Mutating an antibody against UPF0435 protein FQV30_17105

The target is UPF0435 protein FQV30_17105, from Bacilli.

Target sequence: MDLSKPSNENVTFMIEEIKTKLRMVNVDAMKPEHFNASQYEDLRELYEMVAKRDSFSPNEMEAIASELGSLRK

Starting antibody Fv, numbered sequentially along each chain: VH: EVQLQQSGAELVKPGASVKLSCKASGYTFTSHQMHWVKQRPGQGLEWIGLIIPSVDFEYYNEKFKTRATLTVDKSSSTAYMQLSSLTSEDSAVYYCARLHDDGDLYYFAVWGTGTTVTVSS VL: QIVLTQSPALMAASPGEKVTITCSVSSSSSNSYTHWYQQKSETSPKPWIYGTSNLASGVPIRFSGSGSGTSYSLTISSLEAEDAATYYCQQWISQDGTFGGGTKLEIK

The two are predicted to dock like this:
């Protein structure tokens, strides 16, 4: 997947991968439509950090959730 | 002194729902994650999930994700767990537990008083 | 699914004896830290050992924790009557707070 090129398809992919790894359940803040392409670079950095790991500490899960929430500005 | 006071015992019928409470005192409620743990009679501890009061985020053990709902009321410093579609396997003591964050160490430093749920037909 | 297996599930020992309780992780390599909780009858668990080897507040120095990789232990150097309890190990595995099955320690 070439994520260096912004696209709605890439945004949807990254959000769904993060949701899958965090096992998200019906959280409106985590829906793909809450992210816009103007925040693409920040989302990509978050996704790449999440994609490198198979598990997360409680504190890391808190940081990821907080950052996803902030990307909804 | 940090304390977690849980609601009283519940007797419920199969198929019903129950909502348990955990009132926190002695610390800033939004500064720590709240976790929930199940213990069936004569059995071990089973982790249910967590809620992060400051950021509207919950995370569940896969076993519980379709039936458990964790919420908080920040104004009353109270955490809640709702369990739906109850069966006899849900008869247990349920604990809330506050996560202690000491850099890289995360463990349950404070436990609630426990709430006994009995599901009877 | 990675599980924590405690051994033995049930044991009895006499005052003054050395007691060792083990906690094994089913994968060949899993994580860095094990936490232990003490639970007495009809009471809430209490933190006992955290970060594999650190004693929680108020825990007697006769208790110690050790381990790495897939094998961890809680040791009581000289058993006292008040040590009768169930001990649970816990790790963070794939974001979950996974508990071992418990070891019930009784006094002979």
């Amino acid at each position: 997947m070439d994520l260096s090129k912004p696209s709605n398809e890439n945004v949807t992919f990254m959000i769904e991968e993060i949701k899958t790894k965090l096992r998200m359940v019906n959280v409106d803040a985590m829906k793909p439509e809450h992210f816009n392409a103007s925040q693409y670079e920040d989302l990509r950095e978050l996704y790449e950090m999440v994609a490198k790991r198979d598990s997360f500490s409680p504190n890391e899960m808190e940081a990821i959730a907080s950052e996803l929430g902030s990307l909804r500005k | 002194e940090v304390q977690l006071q849980q609601s009283g015992a519940e007797l419920v019928k199969p198929g019903a729902s129950v909502k348990l409470s955990c009132k926190a005192s002695g610390y800033t409620f939004t500064s720590h994650q709240m976790h929930w743990v199940k213990q069936r009679p004569g059995q071990g501890l089973e982790w249910i999930g967590l809620i992060i009061p400051s950021v509207d985020f919950e995370y569940y053990n896969e076993k519980f994700k379709t039936r458990a709902t964790l919420t908080v009321d920040k104004s009353s410093s109270t955490a809640y767990m709702q369990l739906s579609s109850l069966t006899s396997e849900d008869s247990a003591v349920y604990y809330c537990a506050r996560l202690h964050d000491d850099g890289d160490l995360y463990y349950f430093a404070v436990w609630g008083t426990g709430t006994t749920v009995t599901v009877s037909s | 699914q990675i599980v924590l297996t405690q051994s033995p599930a049930l044991m009895a020992a006499s005052p003054g004896e050395k007691v060792t309780i083990t906690c094994s992780v089913s994968s060949s390599s899993s994580n860095s830290y094990t936490h232990w909780y003490q639970q007495k009858s009809e009471t809430s668990p209490k933190p006992w050992i955290y970060g594999t080897s650190n004693l929680a507040s108020g825990v007697p120095i006769r208790f110690s924790g050790s381990g790495s990789g897939t094998s961890y232990s809680l040791t009581i150097s000289s058993l006292e009557a008040e040590d009768a309890a169930t001990y649970y190990c816990q790790q963070w595995i794939s974001q979950d707070g996974t508990f071992g099955g418990g070891t019930k320690l009784e006094i002979k």

All structures and outcomes here are computed by a structure prediction model, not measured, and real binding may differ.

Trial 1. The starting design is the reference, the best so far. Its light W92, in CDR-L3, packs against target P58. What is light W92V likely to do to binding?

Prediction: Likely diminish it. The model finds no reliable placement for the antibody. Valine is probably too small to replace the broad ring that lies against the proline.

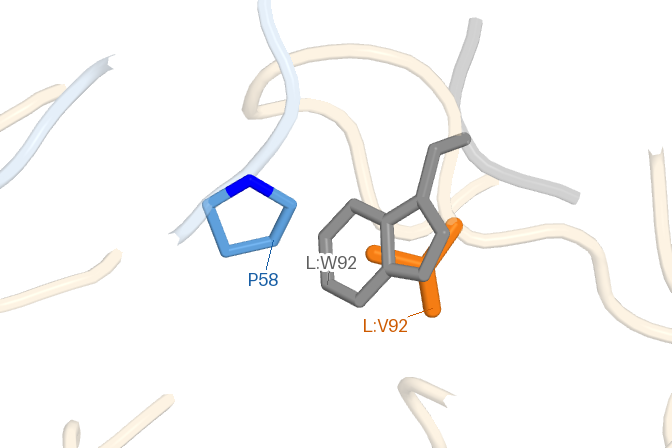
Light W92V beside target P58, with the old side chain in gray, the new one in orange and target residues in blue. These views use one predicted model apiece and draw its polar contacts as dashes; the description keeps to bonds found in a majority of the models.

Trial 2. Heavy L99, in CDR-H3, also touches target P58. Is heavy L99V worth making?

Prediction: Probably not; binding is expected to fall. The binding arrangement becomes uncertain. Valine is still hydrophobic, but its shorter, branched shape may fill this space or support the loop less well.

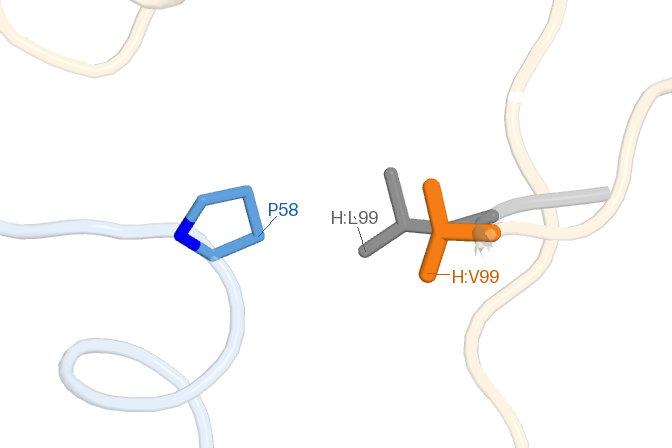
Heavy L99V beside target P58.

Trial 3. Heavy Y106, in CDR-H3, rests against target S57, P58 and N59. Does heavy Y106E hurt binding?

Prediction: No, it helps greatly, and the mutant becomes the reference. Glutamate still touches P58 and N59, and adds hydrogen bonds to S57 and to both the side chain and backbone of N59. Elsewhere, heavy F57 reaches target L22 and light Q95 bonds to the backbone of target F56. A carboxylate plausibly suits this spot because a helix begins here, where backbone NH groups lack partners.

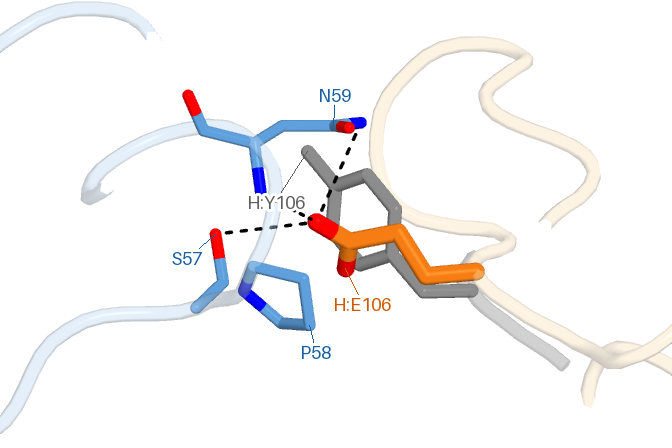
Heavy Y106E with target S57, P58 and N59.

Trial 4. Heavy Q33, in CDR-H1, packs on target P58 and hydrogen-bonds to its backbone and to target E62. How should heavy Q33L rank against the reference?

Prediction: Far below it. No dependable complex emerges. Leucine is similar in size but can make neither hydrogen bond, which probably leaves polar target groups unsatisfied.

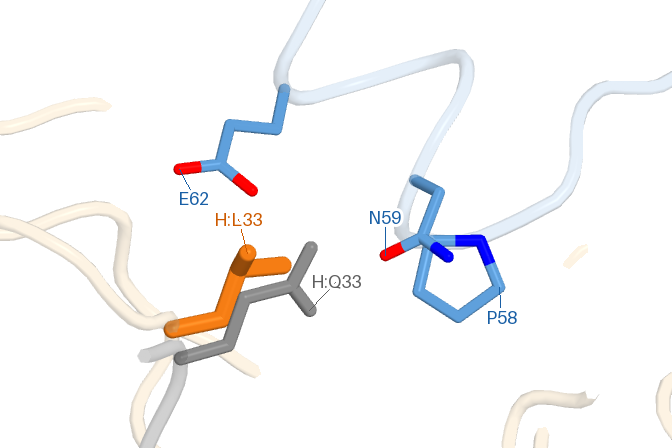
Heavy Q33L with target P58, N59 and E62.

Trial 5. Light S94, in CDR-L3, only grazes target R23 and S55. What should light S94G do to binding?

Prediction: Likely nothing, and the reference stays. Glycine brushes target S55 and F56, while heavy L99 loses touch with target P58. The serine seems to contribute little in this design.

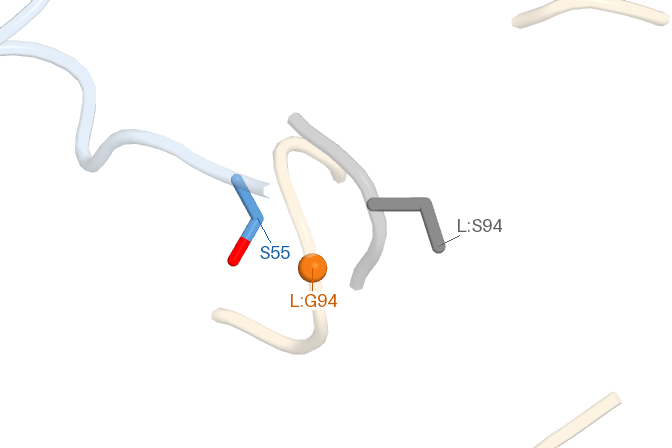
Light S94G beside target S55.

Trial 6. Heavy G103, in CDR-H3, hydrogen-bonds through its backbone to target N59. Is there a case for heavy G103N?

Prediction: Not for binding; no change is expected, so it is not kept. Asparagine makes only faint contact with N59, and heavy L50 now meets target P58. The lost bond may be minor, or the new packing may offset it.

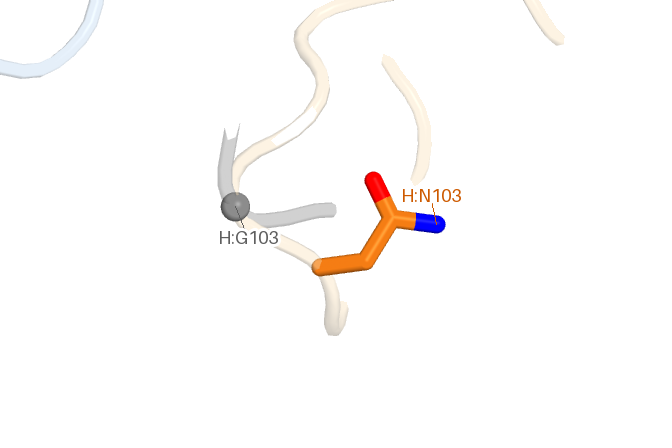
Heavy G103N, with no target residue close enough to be drawn.

Trial 7. Heavy V55, in CDR-H2, packs against target S66. Does heavy V55N weaken binding?

Prediction: Yes, it does. Asparagine hardly reaches target A65 and S66, and the contacts of heavy F57 with target L22 and light Q95 with the target F56 backbone disappear. The polar amide apparently gains no hydrogen bond to repay the lost packing.

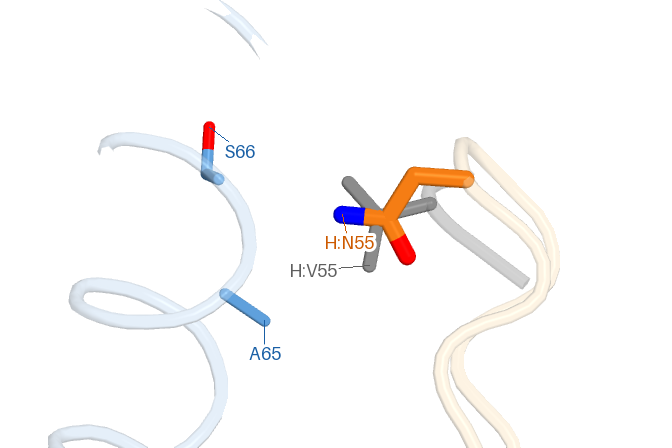
Heavy V55N with target A65 and S66.

Trial 8. Heavy Y59, in CDR-H2, lies against target L22, R23 and M61 and hydrogen-bonds to R23. Where should heavy Y59F rank?

Prediction: Level with the reference, which stands. Phenylalanine loses R23 but packs on target L22, M24, M61 and A65. Heavy E58 and Y60 gain backbone hydrogen bonds to target V25 and R23, respectively, while a few packing contacts elsewhere are lost. The hydroxyl appears dispensable, perhaps because these changes balance out.

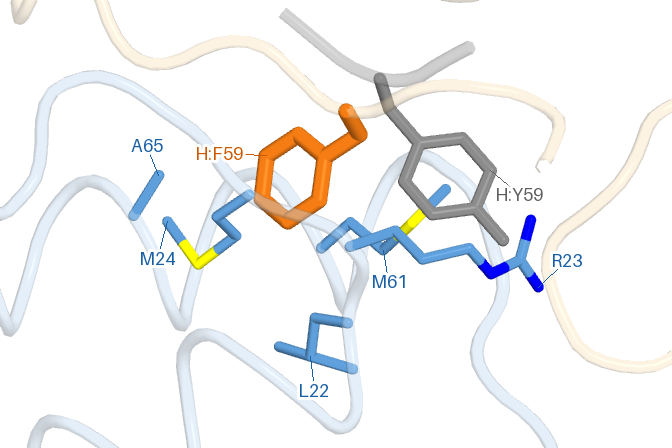
Heavy Y59F among target L22, R23, M24, M61 and A65.

Trial 9. Heavy E106 hydrogen-bonds to target S57 and N59 and packs on P58 and N59. What effect is heavy E106D likely to have on binding?

Prediction: Likely a weakening one. Aspartate makes all the same contacts, so they do not explain the drop. Its shorter side chain may reach them with poorer geometry.

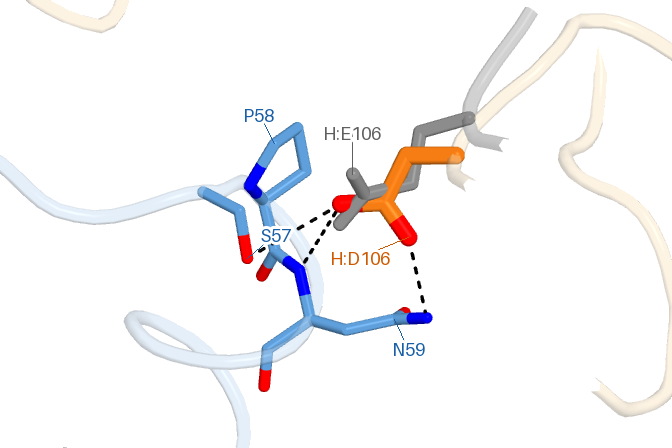
Heavy E106D with target S57, P58 and N59.

Trial 10. Heavy F57, in CDR-H2, sits against target L22, M24, M61 and A65. Would heavy F57V be worthwhile?

Prediction: Probably, yes. A gain in binding is expected, and this becomes the reference. Valine keeps M24 and A65 and trades the other two for V27 and M30. Heavy D56 gains a backbone hydrogen bond to target N26, and heavy V55 shifts from target S66 to A65, though light Q95 loses a contact and a hydrogen bond. A smaller hydrophobic side chain may let CDR-H2 settle closer to the target loop.

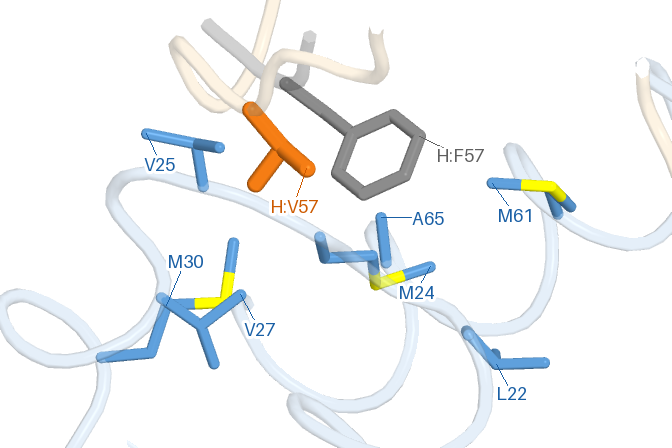
Heavy F57V among target L22, M24, V27, M30, M61 and A65.

Trial 11. Heavy I52, in CDR-H2, packs against target E62. Does heavy I52K harm binding?

Prediction: Yes, severely. The model cannot settle on a complex. Lysine could in principle pair with the glutamate, but the site probably needs compact nonpolar packing more than an opposite charge.

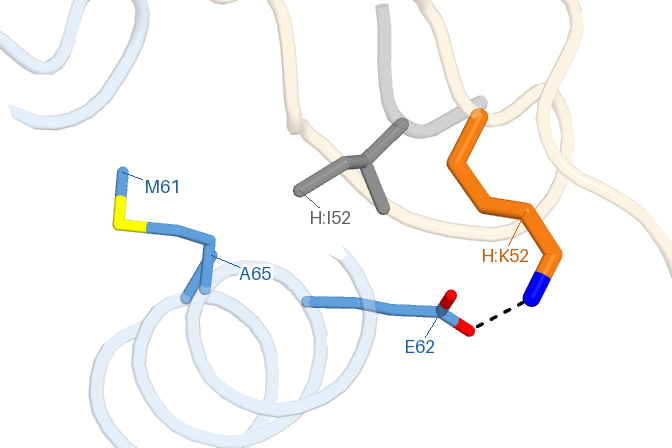
Heavy I52K with target M61, E62 and A65.

Trial 12. Heavy Q33 still hydrogen-bonds to target E62 and the P58 backbone, and now packs on both residues. How should heavy Q33W compare with the reference?

Prediction: Far below it. The antibody has no convincing position on the target. Tryptophan may crowd the site and, like leucine, probably cannot reproduce glutamine's pair of hydrogen bonds.

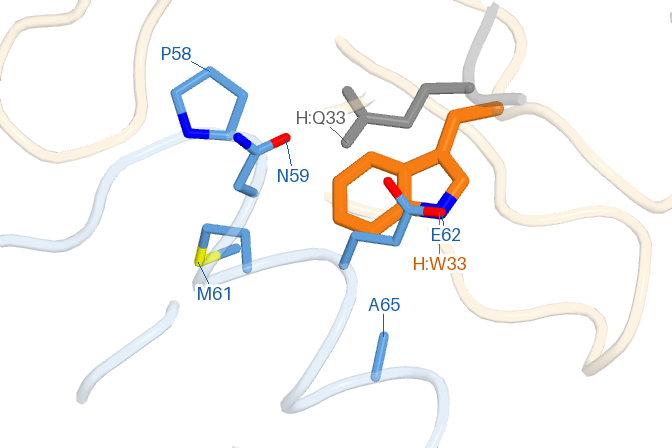
Heavy Q33W with target P58, N59, M61, E62 and A65.

Trial 13. Heavy I52 remains packed against target E62. What is heavy I52R likely to do to binding?

Prediction: Likely diminish it greatly. As with lysine, the placement is unreliable. Together they suggest that a long, positively charged side chain fits poorly here despite the nearby acid.

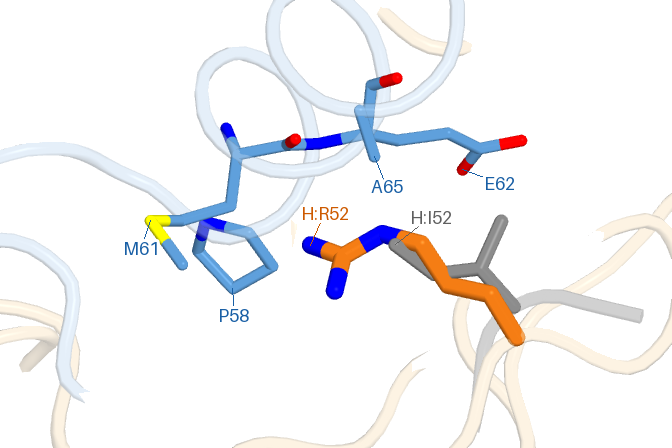
Heavy I52R with target P58, M61, E62 and A65.

Trial 14. Heavy D101, in CDR-H3, has no consistent contact with the target. Is heavy D101L worth a try?

Prediction: Probably, yes. Binding is expected to improve, and the mutant becomes the reference. Leucine packs on target N59. Heavy L50 meets target M61, the heavy Y60 backbone bonds to target R23, and light S94 settles against target S55, while heavy Q33, V55 and E106 each lose a packing contact. The gain may come from added contact surface, or from removing a negative charge near heavy E106 and an acidic target helix.

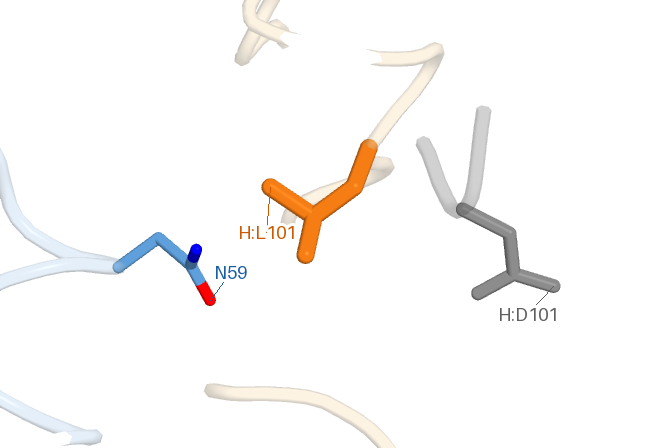
Heavy D101L beside target N59.

Trial 15. Light S94 now packs on target S55 and hydrogen-bonds to the backbone of target F56. Does light S94G hurt binding in this setting?

Prediction: Yes, it does. Glycine only skims those residues. Heavy L99 and E106 regain target P58, but heavy L50 leaves target M61, and heavy Y60 and light Q95 lose backbone hydrogen bonds. This mutation was neutral in trial 5, so the serine seems to matter only once it engages the target.

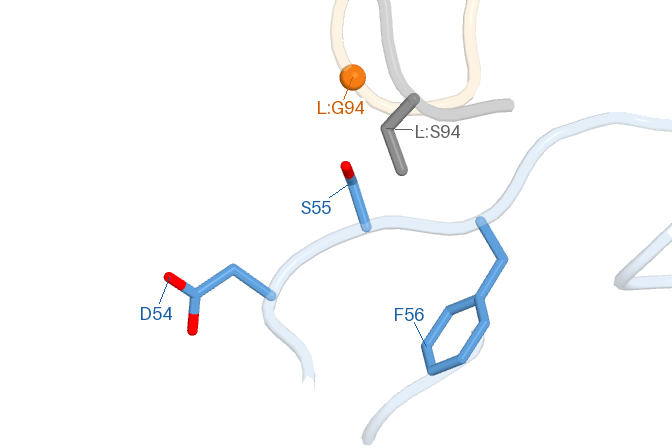
Light S94G with target D54, S55 and F56.

Trial 16. Light Y33, in CDR-L1, makes no lasting contact with the target. How should light Y33E rank against the reference?

Prediction: Below it. Glutamate makes no lasting contact either. Heavy L99 and E106 return to target P58, while the contacts of heavy L50 with target M61, heavy Y60 with target R23 and light S94 with target S55 are lost. No direct contact explains the drop; the tyrosine may support neighboring loops.

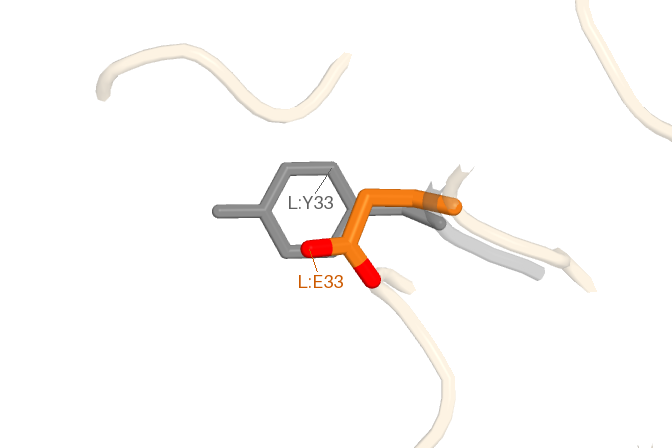
Light Y33E, with no target residue close enough to be drawn.

The best design overall carries heavy Y106E, F57V and D101L. It is predicted to bind far better than the start, with a confidently modelled interface.

Final sequence: VH: EVQLQQSGAELVKPGASVKLSCKASGYTFTSHQMHWVKQRPGQGLEWIGLIIPSVDVEYYNEKFKTRATLTVDKSSSTAYMQLSSLTSEDSAVYYCARLHLDGDLEYFAVWGTGTTVTVSS VL: QIVLTQSPALMAASPGEKVTITCSVSSSSSNSYTHWYQQKSETSPKPWIYGTSNLASGVPIRFSGSGSGTSYSLTISSLEAEDAATYYCQQWISQDGTFGGGTKLEIK

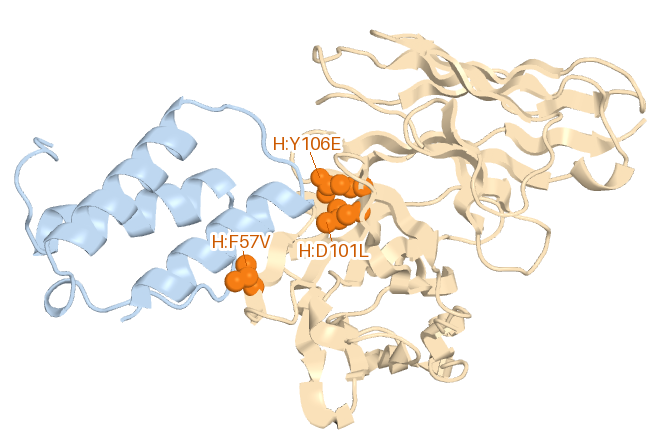
The final complex, with the target in pale blue, the antibody in pale orange and the side chains that differ from the start as orange spheres.

The predictions favor a binder that grips the target helix beginning at P58 together with the loop from R23 to V27. Target P58 wants a broad ring at light 92, and leucine is preferred to valine at heavy 99. Target S57 and N59 want a hydrogen-bond acceptor with the reach of glutamate at heavy 106, with leucine at heavy 101 alongside. Target E62 is best met by glutamine at heavy 33 and isoleucine at heavy 52.

Around target M24, V27 and A65, the predictions favor valine at heavy 57, with valine also at heavy 55. Either tyrosine or phenylalanine at heavy 59 can cover target L22 and M61. Serine at light 94 is favored once it reaches target S55 and F56. The final model also has salt bridges from heavy E62 and light D96 to target R23, and backbone pairing of heavy E58 with target V25, though none of these antibody residues was mutated.

The predictions argue against long positive side chains at heavy 52, leucine or tryptophan at heavy 33, asparagine at heavy 55, and shortening light W92, heavy L99 or heavy E106. They also favor keeping light Y33, even though it has no steady hold on the target.